# Tuning a nanobody against a bacterial STAS domain protein

The target is a bacterial STAS domain-containing protein, and the sequence used here may be just one domain of it.

Target sequence: MNKPVECHIRVDPPWLMINPVGYFAEALGKKLTESVKAVNLQGLKYVIFDFSEAPVVNSNGLAALIDICENLQDTHHLEIGFCKMSNLVLEAFQIAGMNQVGTLFATVEEAKAYFGS

The binder is a nanobody (VHH) of 122 residues.

Starting sequence: QVQLQESGGGLVQAGGSLRLSCAASGTSLSIYNVGWYRQAPGKEREFVATIDRRDRTDYADSVKGRFTISRDNAKNTVYLQMNSLKPEDTAVYYCAVTLFAGTRNEEYYDYWGQGTQVTVSS

Predicted starting complex, target first:
Amino acid sequence: MNKPVECHIRVDPPWLMINPVGYFAEALGKKLTESVKAVNLQGLKYVIFDFSEAPVVNSNGLAALIDICENLQDTHHLEIGFCKMSNLVLEAFQIAGMNQVGTLFATVEEAKAYFGS
Amino acid sequence: QVQLQESGGGLVQAGGSLRLSCAASGTSLSIYNVGWYRQAPGKEREFVATIDRRDRTDYADSVKGRFTISRDNAKNTVYLQMNSLKPEDTAVYYCAVTLFAGTRNEEYYDYWGQGTQVTVSS
Repeated sequence: MNKPVECHIRVDPPWLMINPVGYFAEALGKKLTESVKAVNLQGLKYVIFDFSEAPVVNSNGLAALIDICENLQDTHHLEIGFCKMSNLVLEAFQIAGMNQVGTLFATVEEAKAYFGS
Repeated sequence: QVQLQESGGGLVQAGGSLRLSCAASGTSLSIYNVGWYRQAPGKEREFVATIDRRDRTDYADSVKGRFTISRDNAKNTVYLQMNSLKPEDTAVYYCAVTLFAGTRNEEYYDYWGQGTQVTVSS
């Protein structure tokens, strides 16, 4: 039986914190899209994704992630950070050029320091 | 395979200047953040400076105001301009690359150069 996918979101202005949980494929991508659309973005400047509980991504999940991030940047002017990626996710992100979509960080703390400076 | 080669080290009198270069091959430095570290004999390797792929910089307190890191992606090279050199700056200087922005933690750096010796005489 497949594990359920979740997308935990915490709004802490100026931060939008997103913690996807599970296999980052089509189902989690759809969950993420729906979850982000429900968020009031007023007062937010930064989005931080914490991948500590999403250790694997496939092309469908990655396409969904890219689409969401580009919308947040282009339409809402939010800066994007990706944190705590597994080696597999990091490799997929490198191949996909995700460093042009957002900034890669080892830790959430370093991302907050980078953006808050 | 990513390869990094430092150059520009040497012997210089206190108060002098040197410019170190870190040339990359096997990859484009435009996808990496670059750091400089140094190690004096008998001491632990220490952070000196970083530049991320968006040209944001960070410096150790001991070198701030004297050292400047810069990048030339067309030459696939990063530089460390070292001014007002002091004997305590004597060390082997290493460049290294990471995909992560904003980190001083050397464990996140994936590829390292062989180092170049800088010696500052009093």

The site on the target spans helix residues L90, Q94, N99, Q100, E110, Y114 and F115, strand residues T103, L104 and F105, and loop residues M85, G102, A106 and S117. Numbering runs sequentially along each chain rather than by an antibody scheme.

Every structure and binding verdict here comes from computation, not measurement. Each round mutates the parent sequence, meaning the best design so far, and is judged against it.

## Round 1: D52S

Q: The binder's D52, in CDR2, hydrogen-bonds to the target's Y114 and rests against it. Does D52S undermine what the parent sequence is predicted to do well?

A: No, it builds on it, with better predicted binding. Serine keeps both the hydrogen bond and the packing, so the contacts alone do not explain the gain. A small, neutral hydroxyl may serve the tyrosine without the cost of stripping water from a charged carboxylate. D52S is carried forward.

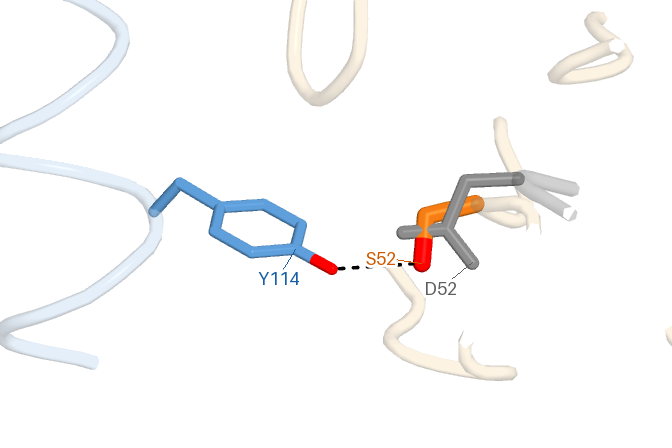
D52S beside the target's Y114, with the old side chain in gray, the new one in orange and the target in blue. Only one of the repeated predictions is pictured each time, with dashes for its possible hydrogen bonds; the text counts only contacts that most of the models share.

## Round 2: R56Y

Q: The binder's R56, also in CDR2, packs against the target's Y114 and hydrogen-bonds to its backbone. Gain, loss or no change in predicted binding from R56Y?

A: Loss. Tyrosine lies against the target's Y114 and S117, but the backbone hydrogen bond is gone. The extra packing apparently cannot replace a flexible, positively charged donor, and R56 stays.

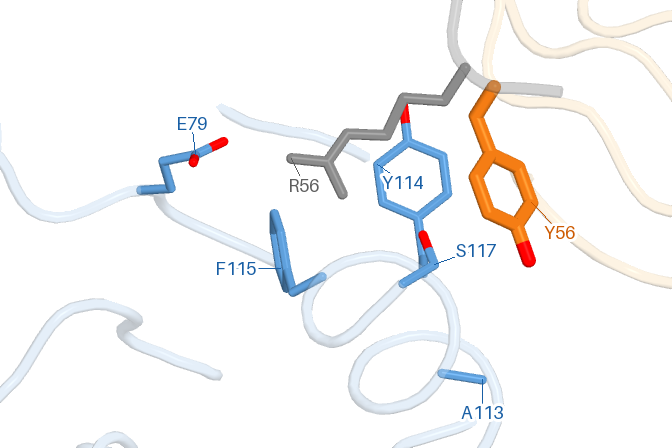
R56Y with the target's E79, A113, Y114, F115 and S117.

## Round 3: R104Y

Q: The binder's R104, in CDR3, only grazes the target's E110. Would you call R104Y a gain or a loss for predicted binding?

A: Seemingly a loss, and a large one. Tyrosine grazes E110 too, so the contacts offer no explanation. Arginine might attract the glutamate from a distance or help shape CDR3. The mutation is dropped.

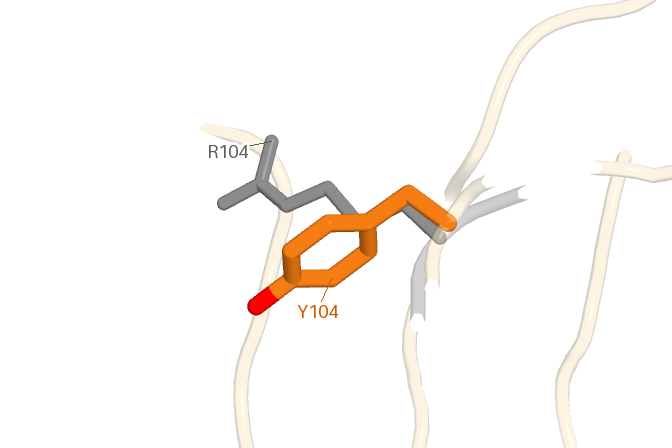
R104Y, with no target residue close enough to be drawn.

## Round 4: T103K

Q: The binder's T103, in CDR3, hydrogen-bonds to the target's E110. Does T103K undermine the parent sequence's predicted hold on the target?

A: Yes, it undermines it badly. The variant cannot be placed on the target with confidence, so there are no new contacts to read. Lysine and glutamate look like natural partners, but this spot may need a short donor that fits close to the carboxylate. Threonine stays.

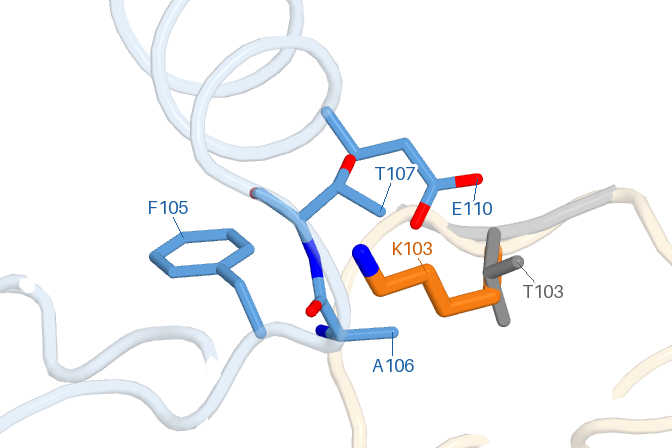
The T103K variant laid onto the parent's pose, with the target's F105, A106, T107 and E110.

## Round 5: R56S

Q: The binder's R56 reaches the backbone of the target's Y114 with a hydrogen bond while packing against that residue. Gain, loss or no change in modelled binding from R56S?

A: Loss. Serine still touches Y114 but makes no hydrogen bond to its backbone, probably because it is too short. Tyrosine gave up the same bond, which suggests that a hydroxyl is a poor substitute here. The parent sequence is unchanged.

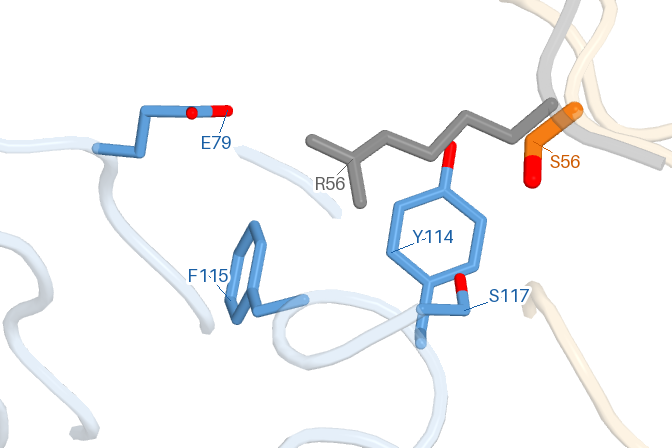
R56S with the target's E79, Y114, F115 and S117.

## Round 6: R56G and L99V

Q: The binder's R56 bonds to and leans on the target's Y114, while its L99, in CDR3, sits against the target's L90 and Q94. In your view, do R56G and L99V together make a gain or a loss for predicted binding?

A: Seemingly a heavy loss. Glycine has no lasting contact with the target, whereas valine keeps L90 and Q94 and adds the target's L104. Removing the side chain at 56 is a plausible cause, given the earlier results there, but the two effects cannot be separated. Neither mutation is kept.

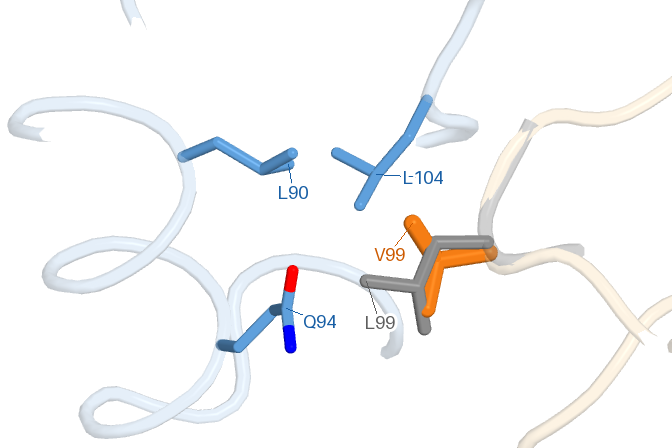
L99V with the target's L90, Q94 and L104.

## Round 7: S52I

Q: The binder's S52 both hydrogen-bonds to the target's Y114 and packs against it. Does S52I undermine the binding predicted for the parent sequence?

A: Yes, and by a wide margin. Isoleucine still packs against Y114, but its side chain cannot form a hydrogen bond. Elsewhere, the backbone of the binder's I31, in CDR1, picks up a bond to the target's N99, which does not rescue the variant. Position 52 appears to need a small polar group, and serine stays.

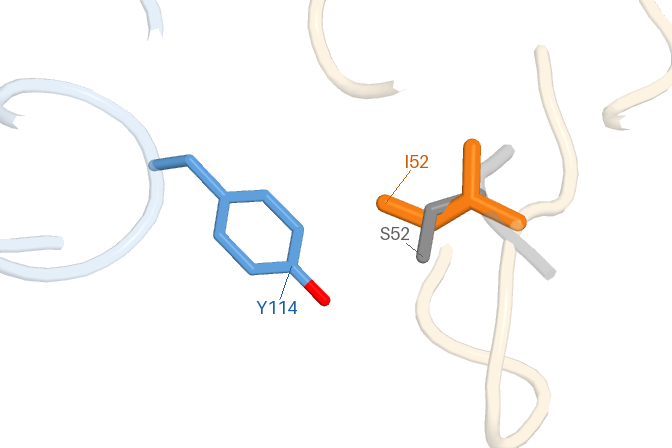
S52I beside the target's Y114.

## Round 8: R56T and T103I

Q: The binder's R56 hydrogen-bonds to the backbone of the target's Y114 and packs there, and the binder's T103 bonds to the target's E110. Gain, loss or no change in computed binding from R56T with T103I?

A: Loss, and a severe one, with no reliable placement of the nanobody. Threonine is probably too short to do arginine's job, and isoleucine has no hydroxyl to offer the glutamate. Either or both could be responsible, and both are discarded.

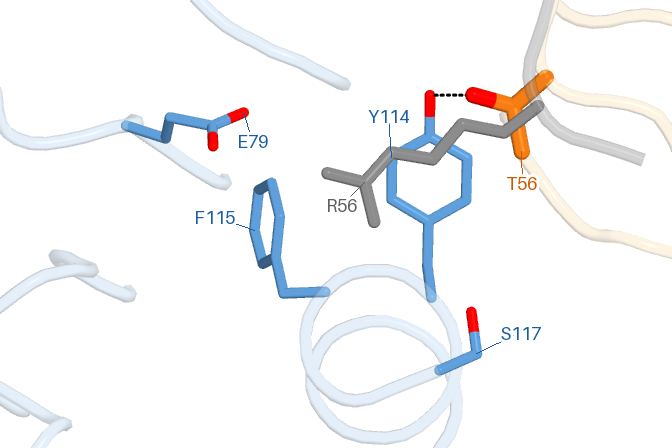
R56T with the target's E79, Y114, F115 and S117.

## Round 9: R53M and R56K

Q: In CDR2, the binder's R53 lies against the target's N99 and hydrogen-bonds to its backbone, and R56 does the same with the target's Y114. Would you expect R53M with R56K to be a gain or a loss for binding?

A: Seemingly a gain, according to the prediction. Methionine gives up the hydrogen bond but keeps the packing on N99. Lysine keeps the backbone bond to Y114, adds a bond to the target's S117, and packs against both. The binder's R54 also gains a bond to the backbone of the target's G102.

Lysine plausibly works because it remains a long, positive donor, while methionine may ease the crowding of positive charge in CDR2. This round cannot divide the credit. Both mutations join the parent sequence.

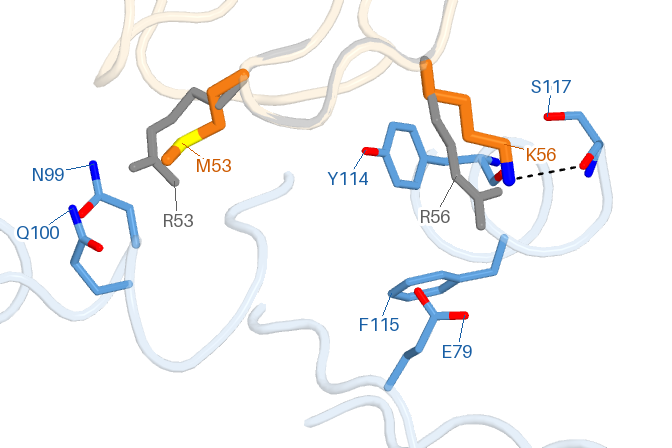
R53M and R56K with the target's E79, N99, Q100, Y114, F115 and S117.

## Round 10: M53I and F100L

Q: The binder's M53 rests on the target's N99, and its F100, in CDR3, nestles among the target's L90, L104, F105 and A106. Does M53I with F100L undermine the parent sequence's modelled binding?

A: Yes, it undermines it. Both new residues touch the same partners as the old ones, so any difference is finer than the contacts reveal. Leucine may fill the hydrophobic patch less fully than an aromatic ring, or branched isoleucine may fit less well than flexible methionine. Neither is carried forward.

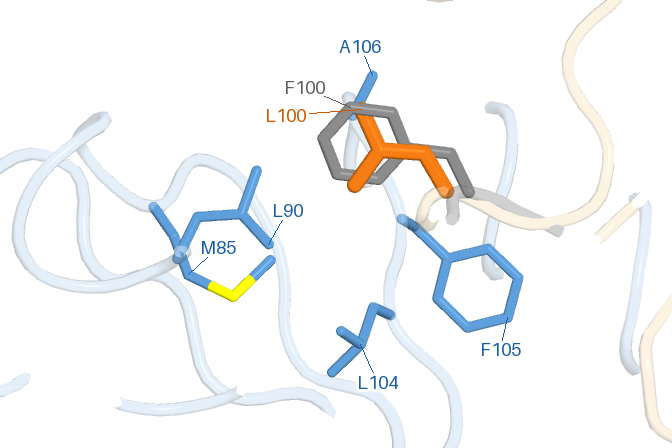
F100L with the target's M85, L90, L104, F105 and A106.

## Round 11: L99M and F100I

Q: In the current parent sequence, the binder's L99 touches the target's Q94, and F100 covers the target's L90, L104, F105 and A106. Gain, loss or no change in predicted binding from L99M with F100I?

A: Loss. Methionine keeps Q94 and reaches the target's N99, but isoleucine loses A106, and the binder's T103 no longer bonds to the target's E110. A smaller residue at 100 may let CDR3 shift, although L99M could contribute as well. The parent sequence stands.

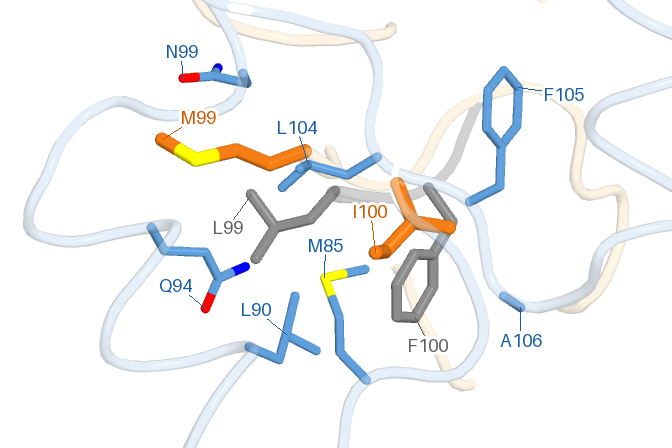
L99M and F100I with the target's M85, L90, Q94, N99, L104, F105 and A106.

## Round 12: D110L

Q: The binder's D110, in CDR3, has no sustained contact with the target. Would you judge D110L a gain or a loss for predicted binding?

A: Seemingly a gain. Leucine makes no sustained contact either, so the interface does not account for the result. Replacing the charged side chain may favor a loop shape that suits the site, but that is conjecture. D110L is carried forward.

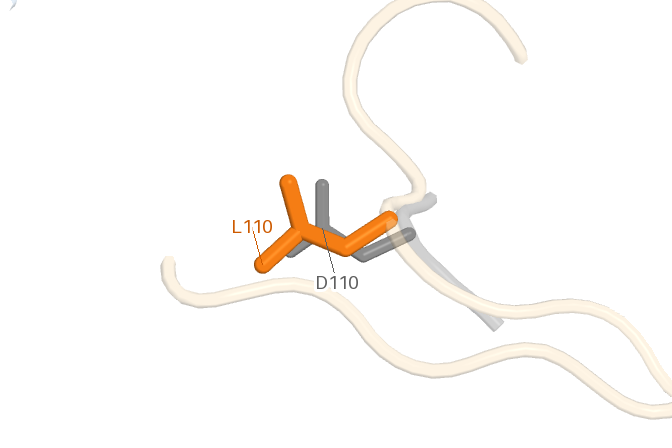
D110L, with no target residue near enough to be drawn.

## Round 13: M53R

Q: The binder's M53 packs against the target's N99 without a hydrogen bond. Does M53R, a return to the starting residue, undermine what the parent sequence is predicted to do well?

A: Yes, it undermines it greatly. Arginine packs against N99 and recovers the bond to its backbone, but the binder's I31 loses its own backbone bond to N99. Arginine may disturb the fit around that residue or add unwelcome charge beside the binder's R54.

This single mutation shows that the prediction favors methionine over arginine in the present background, though it leaves the separate worth of K56 open. M53 stays.

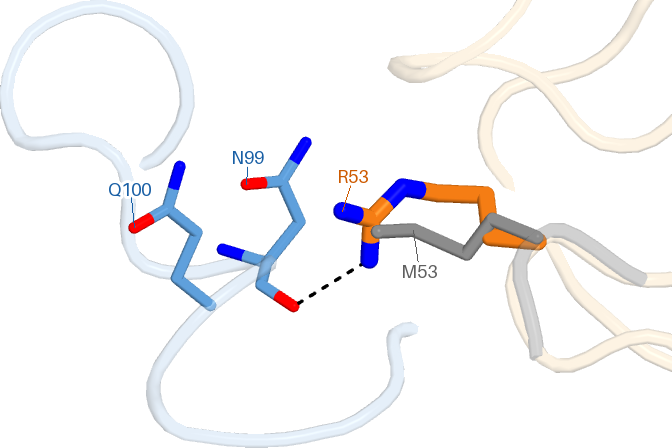
M53R with the target's N99 and Q100.

## Round 14: S52Y

Q: The binder's S52 sits against the target's Y114 and shares a hydrogen bond with it. Gain, loss or no change in modelled binding from S52Y?

A: Loss. The new tyrosine packs against Y114 without bonding to it, presumably because its hydroxyl sits too far out. Aspartate and serine make this bond, while isoleucine and tyrosine do not, which points to a short polar side chain. Serine is retained.

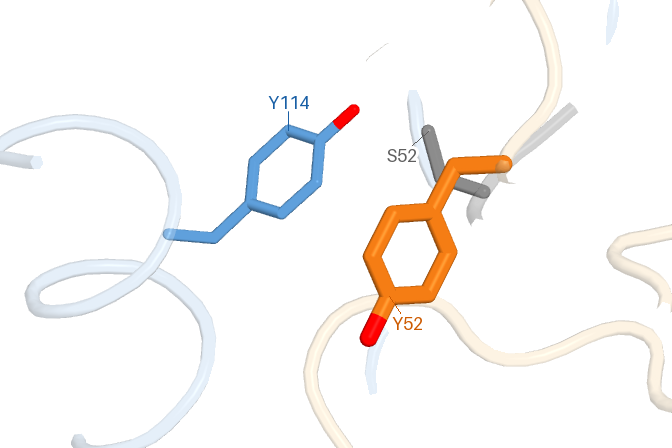
S52Y beside the target's Y114.

## Round 15: G102A

Q: The binder's G102, in CDR3, just brushes the target's E110 and Y114. Is G102A, in your view, a gain or a loss for predicted binding?

A: Seemingly a loss, even though alanine now packs against Y114. Glycine can adopt backbone angles that are costly for other residues, and the loop may depend on that freedom. The added methyl group could also crowd the tyrosine. Glycine stays.

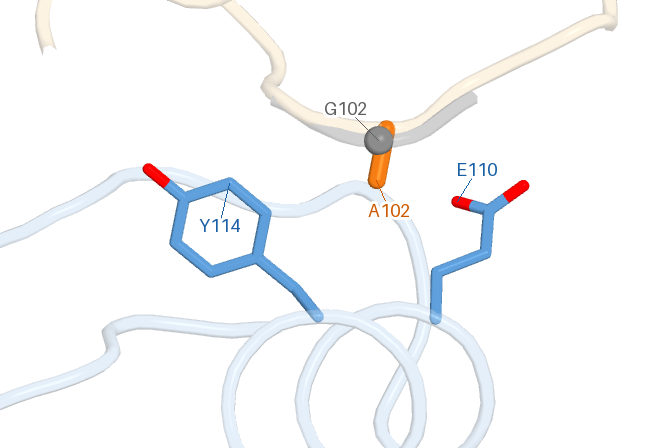
G102A with the target's E110 and Y114.

## Round 16: F100R and R104N

Q: The binder's F100 packs among the target's L90, L104, F105 and A106, and the binder's R104 lightly touches the target's E110. Does F100R with R104N undermine the parent sequence's predicted binding?

A: Yes, it undermines it severely. Arginine at 100 keeps F105 and A106 but loses the target's L90 and L104, and asparagine holds no regular contact with the target. A charged group probably suits the leucine patch poorly, but replacing the binder's R104 was also costly in round 3, so neither mutation can take the blame alone. Both are dropped.

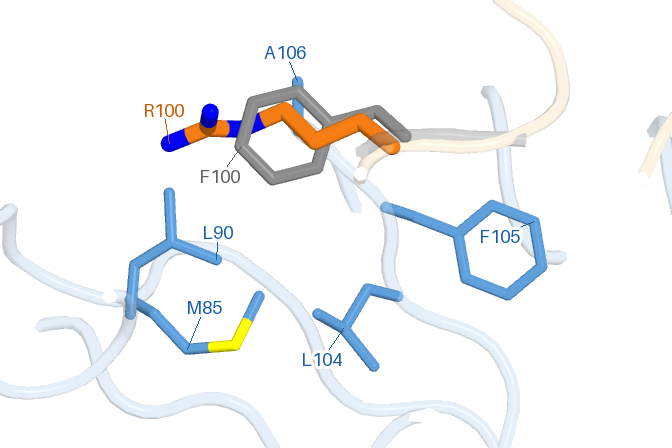
F100R with the target's M85, L90, L104, F105 and A106.

## The final design

The best design overall comes from round 12 and carries D52S, R53M, R56K and D110L. Its predicted binding is far better than that of the starting design, and its interface is modelled with confidence.

Final sequence: QVQLQESGGGLVQAGGSLRLSCAASGTSLSIYNVGWYRQAPGKEREFVATISMRDKTDYADSVKGRFTISRDNAKNTVYLQMNSLKPEDTAVYYCAVTLFAGTRNEEYYLYWGQGTQVTVSS

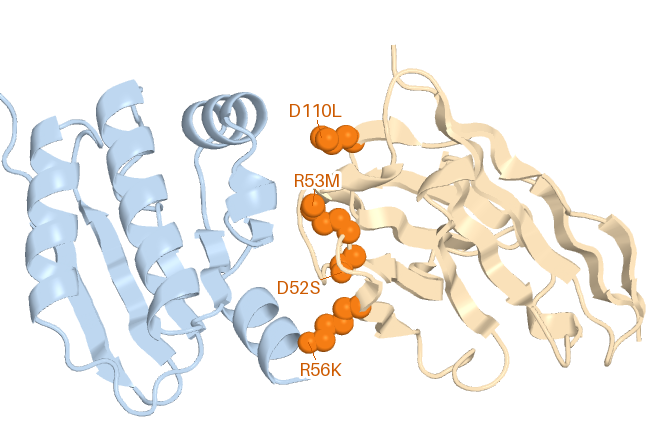
The whole final complex, with the target in pale blue, the binder in pale orange and the side chains that differ from the start as orange spheres.

## What this target wants from a binder

Around the target's Y114, the predictions favor a small, neutral hydrogen-bonding residue at binder position 52, and a long, positive donor at 56 that reaches the backbone of Y114 and, as lysine, the target's S117. At the target's N99, they favor methionine over arginine at binder position 53. The binder's I31 and R54, never mutated here, also bond to N99, and R54 bonds to the target's T103.

In CDR3, the favored designs keep an aromatic F100 on the target's L90, L104, F105 and A106, with the binder's L99 beside it on L90 and Q94. The binder's A101 pairs backbone to backbone with the target's L104, and its Y108 rests on the target's A106. Glycine is favored at binder position 102, and a short hydroxyl donor at 103 for the target's E110. Arginine at binder position 104 and leucine at 110 are also preferred, for reasons the contacts do not show.

The predictions disfavor larger side chains at binder positions 52 and 102, serine or tyrosine at 56, and lysine at 103. Variants that replace F100 all fare worse, though each carries a second mutation. They also caution against trusting a new contact on sight, since an added hydrogen bond or extra packing can come with weaker predicted binding.